The target is a bacterial Mor transcription activator domain-containing protein.

Target sequence: MSDGPPIPAHLQPYVDAMGRQLAVRFFLRFGGAPLYIPENPSSKSALAELIGERAVRRLFEIFDAREARPARIPVDKKWLARQMRHDGEAVLEIARTLHVSDVMVRRYLADKTRDRAQLALNL

Starting minibinder sequence: QELDEAIEALDEAFEEAQEELYEFYDIVINKLIDEYEAALADAKRNGYDPESLERVAQIKQKMANFEQKFSALLDQLYEEYEAAYEQLEEEFEQ

All structures and binding outcomes described here are computed predictions, not measurements.

The first variant puts histidine in place of the binder's Glu19, which forms a salt bridge with target Lys78, and isoleucine in place of Asp26, which rests against target Ala9 and His10 and hydrogen-bonds to the histidine's side chain and backbone. The predicted interaction suffers greatly, and no reliable complex emerges. Isoleucine's side chain cannot hydrogen-bond and histidine has no negative charge, so either mutation could contribute. The starting sequence remains the working design.

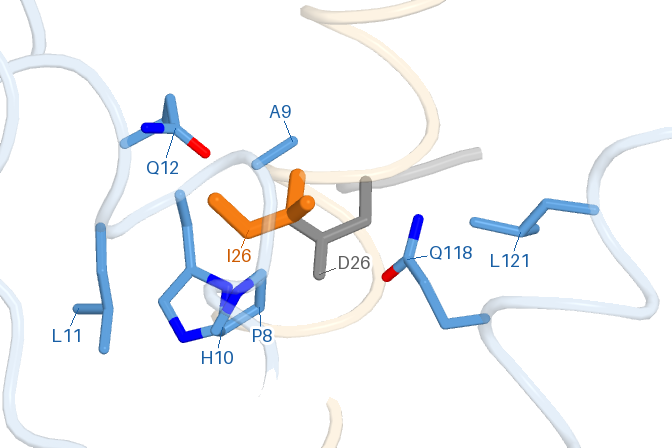
Isoleucine in place of binder Asp26, overlaid on the earlier pose near target Ala9 and His10, with the old side chain gray, the new one orange and target residues blue. These views use one predicted model apiece and draw its polar contacts as dashes; the text counts only contacts that most of the models share.

The second variant has leucine in place of binder Glu67, which lies along target Ala68, Arg69 and Pro70, and tryptophan in place of Tyr78, which meets target Gly32 and Arg72. The pair is expected to weaken binding and is dropped. Tryptophan keeps both of the tyrosine's partners, whereas leucine touches only Ala68. Reduced contact with this target loop is a plausible cause, though the mutations are not tested separately.

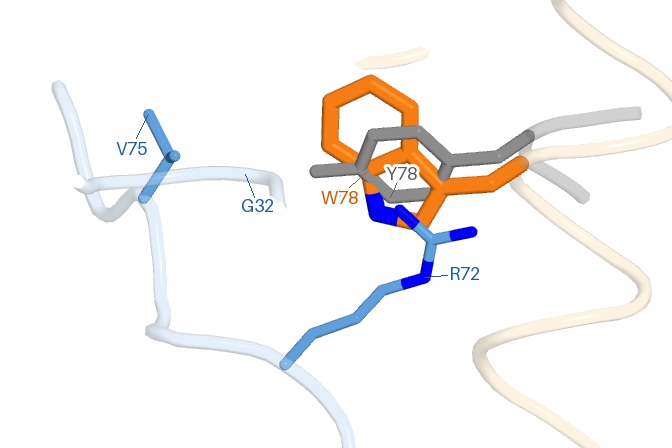
Tryptophan in place of binder Tyr78, with target Gly32 and Arg72.

Glutamate in place of binder Asp26, the partner of target Ala9 and His10, is evaluated with serine in place of Tyr36, which grazes target Ala65. The combination badly hurts predicted binding. Glu26 touches only Ala9, and Ser36 has no lasting contact. Binder Glu15 moves from target Lys77 to Tyr108, binder Tyr22 leaves target Pro74, and binder Tyr25 picks up target Ala9. Since glutamate preserves the charge but loses the hydrogen bonds, side-chain length probably matters at position 26.

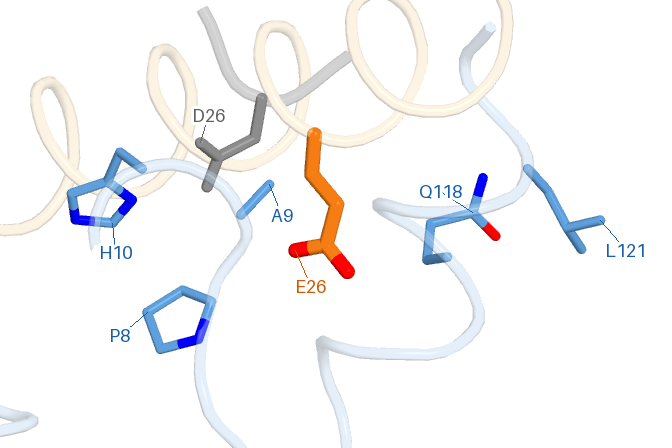
Glutamate in place of binder Asp26, with target Pro8, Ala9 and His10.

Another variant carries isoleucine in place of both binder Tyr25, which leans on target His10, and Tyr78, which covers target Gly32 and Arg72. Modelling places it far below the working design, without a dependable pose. A short, branched side chain may be a poor substitute for a flat ring against histidine or arginine.

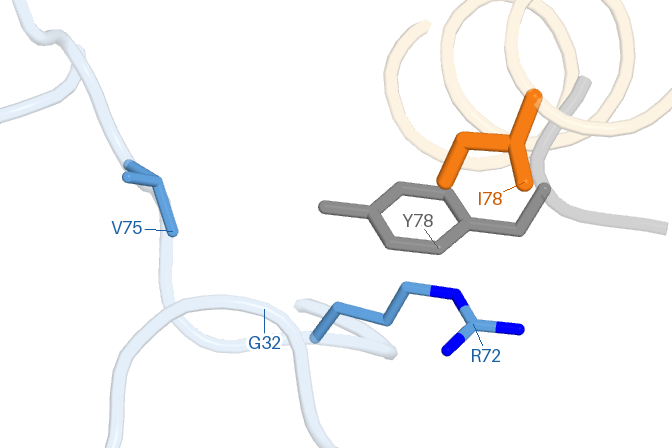
Isoleucine in place of binder Tyr78, with target Gly32 and Arg72.

If the binder has glutamine in place of Glu19, the salt-bridge partner of target Lys78, and aspartate in place of Glu20, which has no regular target contact, it is predicted to bind about as strongly as before. Gln19 only brushes Lys78, and Asp20 stays out of contact. This salt bridge therefore appears dispensable, which points toward position 26 in the first variant. The working design is unchanged.

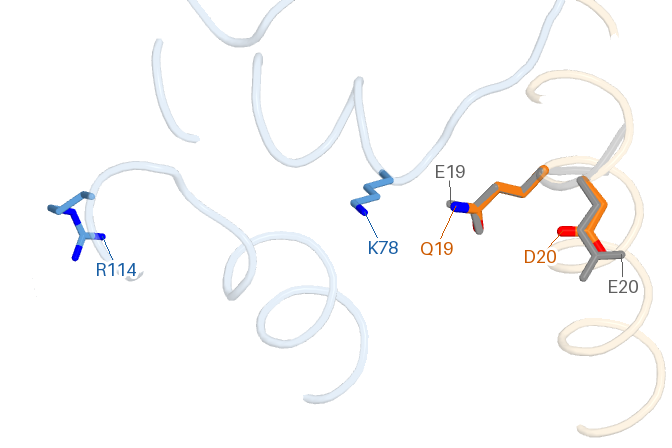
Glutamine in place of binder Glu19 and aspartate in place of Glu20, with target Lys78 and Arg114.

The next binder mutations are glutamate in place of Gln18, phenylalanine in place of Glu67 and threonine in place of Asp75. The original residues respectively hydrogen-bond to the backbone of target Val75, lie along target Ala68 to Pro70, and form a salt bridge with target Arg72. The modelled interaction suffers severely, leaving no trustworthy pose. Glutamate lacks glutamine's hydrogen-bond donor, and the other mutations remove acids near arginines, so all three are possible causes.

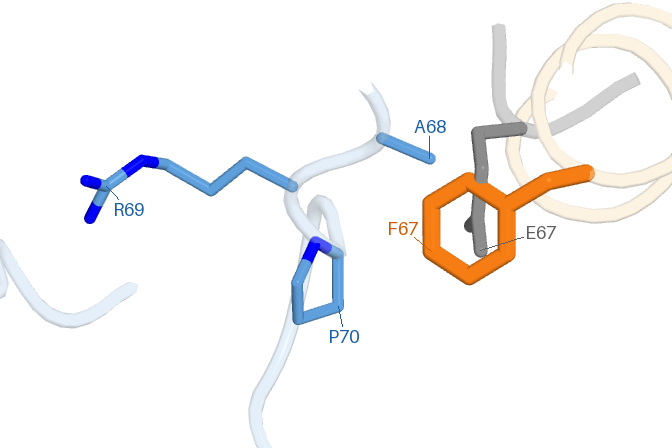
Phenylalanine in place of binder Glu67, with target Ala68, Arg69 and Pro70.

Methionine in place of binder Asp26 and Asn30 is combined with isoleucine in place of Glu67. On the target, Asp26 holds Ala9 and His10, Asn30 skims Ala9, and Glu67 meets the loop around Arg69. The set is expected to weaken binding sharply, and the binder cannot be placed with confidence. Hydrophobic side chains probably fail to make up for the polar interactions removed.

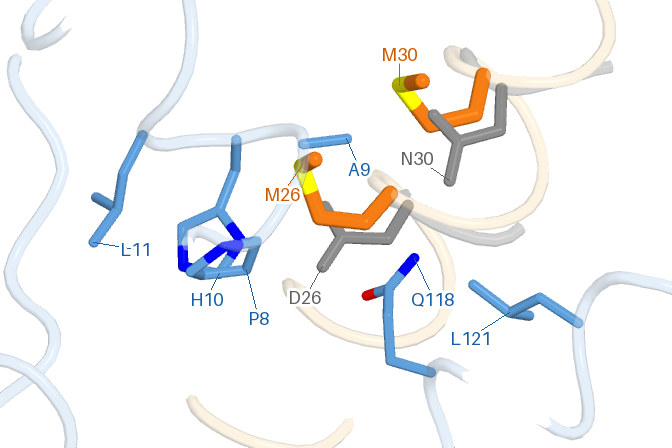
Methionine in place of binder Asp26 and Asn30, overlaid on the earlier pose near target Ala9 and His10.

Binding is next evaluated for aspartate in place of binder Asn30, which skims target Ala9, and glutamate in place of Leu40, which has no sustained target contact. Together they help predicted binding, and this variant becomes the working design. Asp30 still only skims Ala9 and Glu40 stays clear of the target, so the contacts do not explain the gain. Added negative charge may suit a site rich in arginine and lysine.

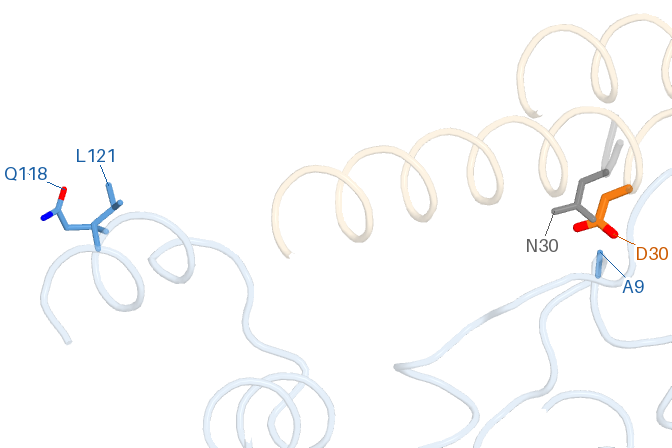
Aspartate in place of binder Asn30, with target Ala9, Gln118 and Leu121.

Threonine in place of binder Asp26, which hydrogen-bonds to target His10, is paired with aspartate in place of Glu67, which now rests on target Arg69 and Pro70. The prediction puts this variant far below the working design and yields no credible pose. Both replacements are polar, suggesting that polarity alone is insufficient at one or both positions.

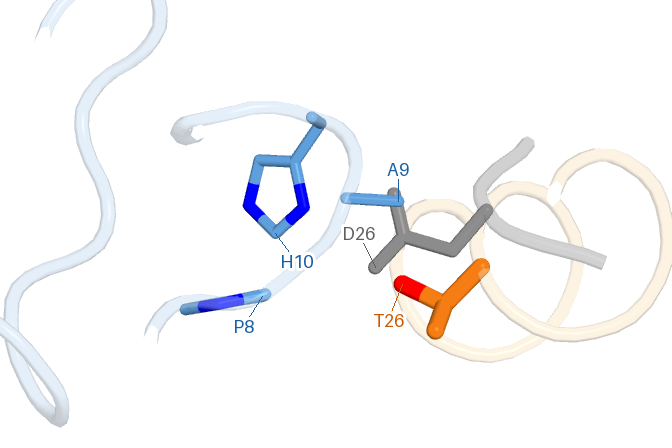
Threonine in place of binder Asp26, with target Pro8, Ala9 and His10.

Binder Glu8 lightly touches target Ser101, Glu15 forms a salt bridge with target Lys77, and Glu67 meets target Arg69 and Pro70. With aspartate in place of Glu8 and Glu67 and arginine in place of Glu15, the binder is predicted to bind much less strongly, and its position becomes uncertain. Arginine would face a like charge at Lys77, although the shorter acids may also contribute.

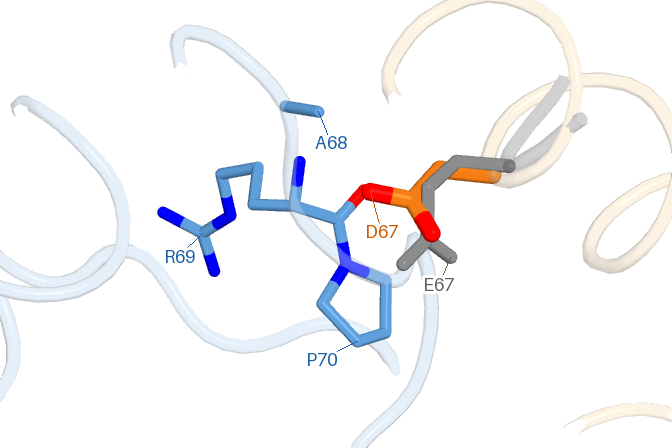
Aspartate in place of binder Glu67, overlaid on the earlier pose near target Ala68, Arg69 and Pro70.

A further variant has valine in place of binder Tyr22, glutamine in place of Lys60 and alanine in place of Tyr78. Tyr22 sits against target His10 and Pro74, and Tyr78 against target Gly32 and Arg72. Lys60 hydrogen-bonds to the backbone of target Ala65, touches target Arg66 and forms a salt bridge with the target's Glu67. The computed interaction suffers heavily, with no reliable pose. Removing two rings and a charge probably weakens several parts of the interface at once.

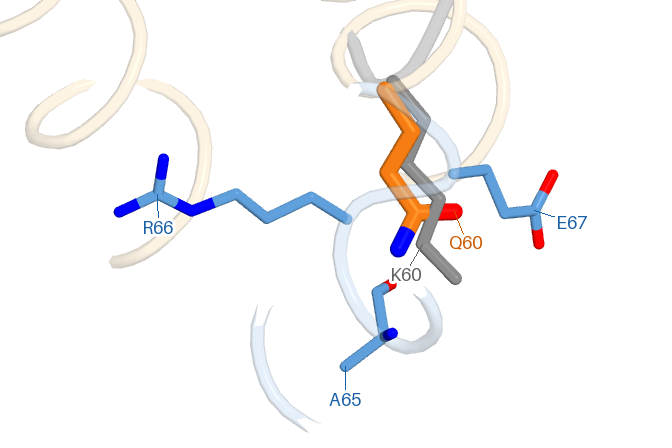
Glutamine in place of binder Lys60, overlaid on the earlier pose near target Ala65, Arg66 and Glu67.

Lysine in place of binder Glu15, which pairs with target Lys77, comes with serine in place of binder Glu67, which lies on target Arg69 and Pro70. These mutations are expected to weaken binding greatly, and no convincing complex forms. Charge repulsion at position 15 and lost reach at position 67 are both plausible reasons.

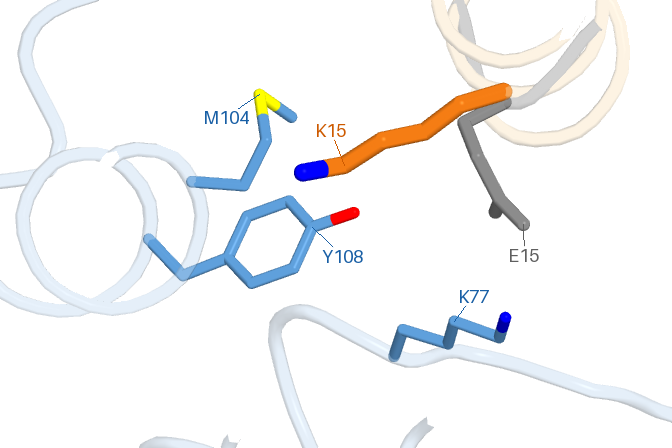
Lysine in place of binder Glu15, overlaid on the earlier pose near target Lys77, Met104 and Tyr108.

Aspartate in place of binder Glu67, the neighbor of target Arg69 and Pro70, is evaluated with phenylalanine in place of Leu74, which presses on target Arg72. This hurts predicted binding by a wide margin. Asp67 trades the glutamate's contacts for a salt bridge with target Arg66, while Phe74 hardly reaches Arg72. Binder Lys60 loses target Arg66, and binder Tyr22 gains target Val75 and Asp76. The new contacts apparently do not compensate for the original fit.

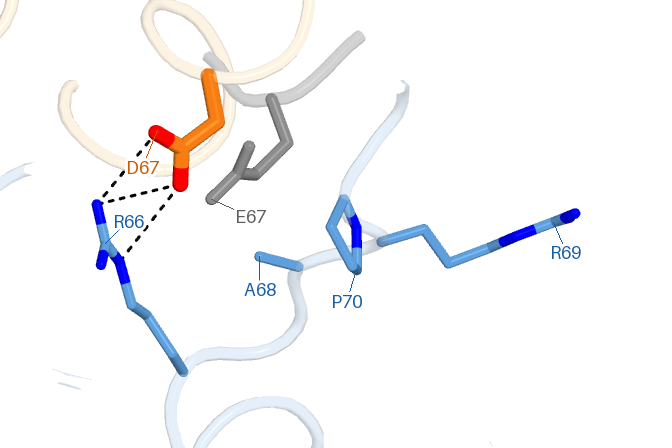
Aspartate in place of binder Glu67, with target Arg66, Ala68, Arg69 and Pro70.

The following variant has methionine in place of binder Lys60, lysine in place of Glu67 and glutamine in place of Leu74. On the target, the original residues engage Ala65 to Glu67, Arg69 and Pro70, and Arg72, respectively. Modelling ranks the variant far below the working design and cannot settle on a pose. Methionine cannot form the lysine's salt bridge, and the new lysine may be repelled by nearby target arginines.

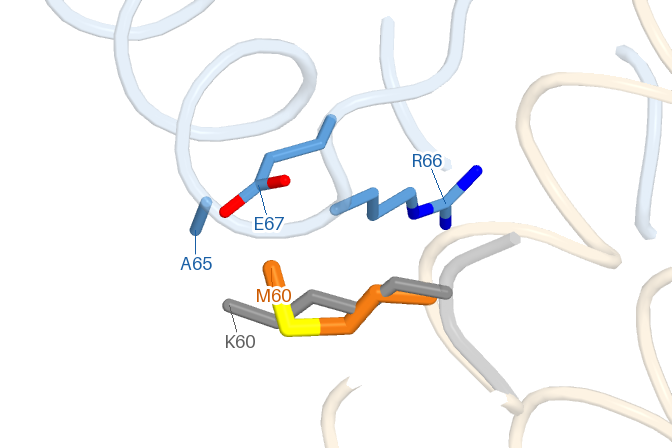
Methionine in place of binder Lys60, overlaid on the earlier pose near target Ala65, Arg66 and Glu67.

If alanine is put in place of binder Glu15, the partner of target Lys77, and tyrosine in place of binder Glu67, beside target Arg69 and Pro70, predicted binding is much weaker. Ala15 only grazes target Tyr108, and Tyr67 rests on target Ala68. Binder Lys60 also loses target Arg66 and its hydrogen bond to Ala65. The missing salt bridge and the disturbed loop contacts probably both matter.

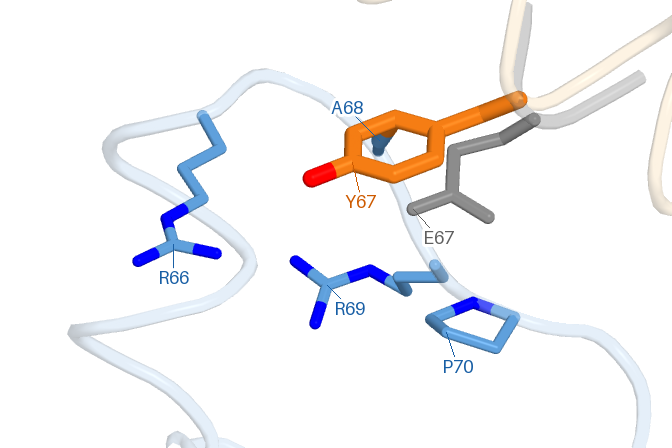
Tyrosine in place of binder Glu67, with target Arg66, Ala68, Arg69 and Pro70.

Isoleucine in place of binder Glu16 and histidine in place of Phe24 alter positions without stable target contacts, and they accompany phenylalanine in place of Glu67, which meets target Arg69 and Pro70. The predicted interaction suffers greatly. The binder shifts, with His24 reaching target Leu123, Phe67 touching target Ala68 and Ile16 remaining free. Binder Lys60 and Met63 both leave target Arg66, and Lys60 no longer rests on the target's Glu67. Like leucine and tyrosine, phenylalanine at position 67 contacts only Ala68, suggesting a poor match to the rest of the loop.

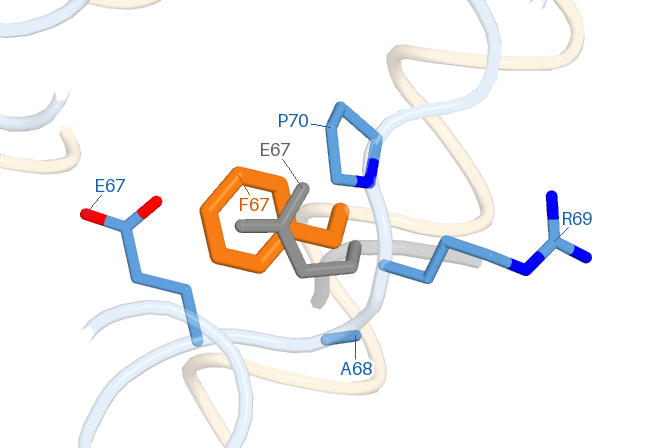
Phenylalanine in place of binder Glu67, with target Glu67, Ala68, Arg69 and Pro70.

Lysine in place of binder Gln18 is combined with methionine in place of Ile29 and alanine in place of Asp34. Gln18 hydrogen-bonds to the backbone of target Val75, Ile29 brushes target Ala9, and Asp34 has no consistent contact. The set is expected to improve binding and becomes the working design. Lys18 retains the hydrogen bond, plausibly because it is a donor like glutamine. Met29 lightly touches target Ala9 and Arg66, and Ala34 remains out of contact. These small differences do not clearly explain the gain, and no single mutation can be credited.

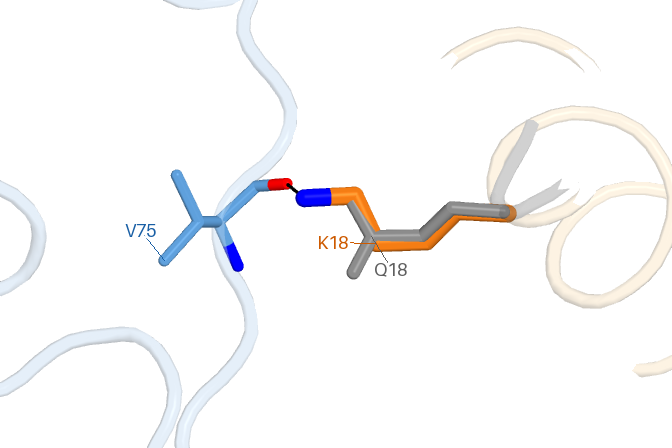
Lysine in place of binder Gln18, with target Val75.

Binding is evaluated for glutamate in place of binder Asp30, at the edge of target Ala9, and phenylalanine in place of Met63, which lies against target Arg66. The pair neither helps nor hurts predicted binding appreciably and is not retained. Both new residues keep the same partners, although binder Tyr36 and Lys60 lose their hydrogen bonds to the backbone of target Ala65. Either large nonpolar side chain appears acceptable beside Arg66.

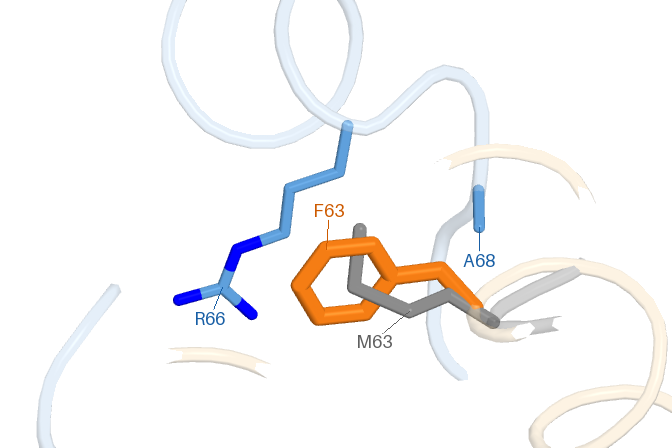
Phenylalanine in place of binder Met63, with target Arg66 and Ala68.

The best design overall has lysine in place of Gln18, methionine in place of Ile29, aspartate in place of Asn30, alanine in place of Asp34 and glutamate in place of Leu40. It is predicted to bind better than the starting design, with a confidently modelled interface.

Final sequence: QELDEAIEALDEAFEEAKEELYEFYDIVMDKLIAEYEAAEADAKRNGYDPESLERVAQIKQKMANFEQKFSALLDQLYEEYEAAYEQLEEEFEQ

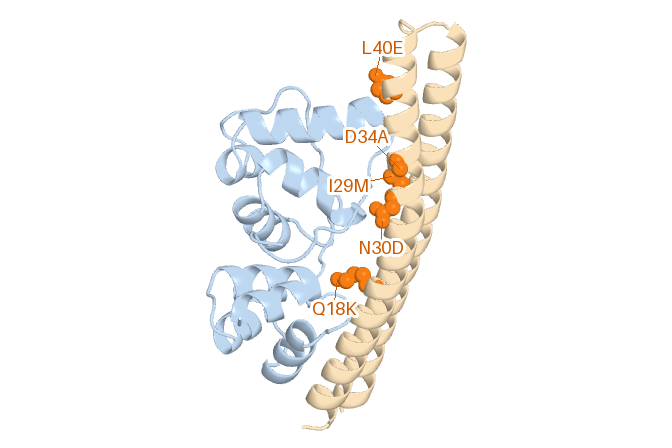
The final complex, with the target pale blue, the binder pale orange and side chains that differ from the start as orange spheres.

The predictions favor preserving the central contacts of both binder helices, with the caveat that every variant combines mutations. On the first helix, they favor a short acid, Asp26, at target Ala9 and His10, supported by the rings of Tyr22 and Tyr25. They also favor an acid at position 15 for target Lys77 and a hydrogen-bond donor at position 18 for the backbone of target Val75. In the final model, binder Glu12 additionally meets target Met104, Ile33 meets target Arg66, and Tyr36 hydrogen-bonds to target Ala65. Binder Glu19 tolerates glutamine, perhaps because it lies near the like charge of target Asp111 as well as Lys78.

On the second helix, the predictions favor Lys60 opposite the target's Glu67, methionine or phenylalanine at position 63 against target Arg66, and a full-length glutamate at position 67 along target Ala68 to Pro70. Binder Leu74, Asp75 and Tyr78 surround target Arg72 with an aliphatic chain, an opposite charge and a ring. The changes to avoid are replacing binder Asp26 or Glu67, even with the other acid, removing or reversing the charge at positions 15 and 60, and shrinking the interface tyrosines. The predicted gains come from sets of mutations that leave these anchors intact and mostly alter the margins of the interface or positions outside it.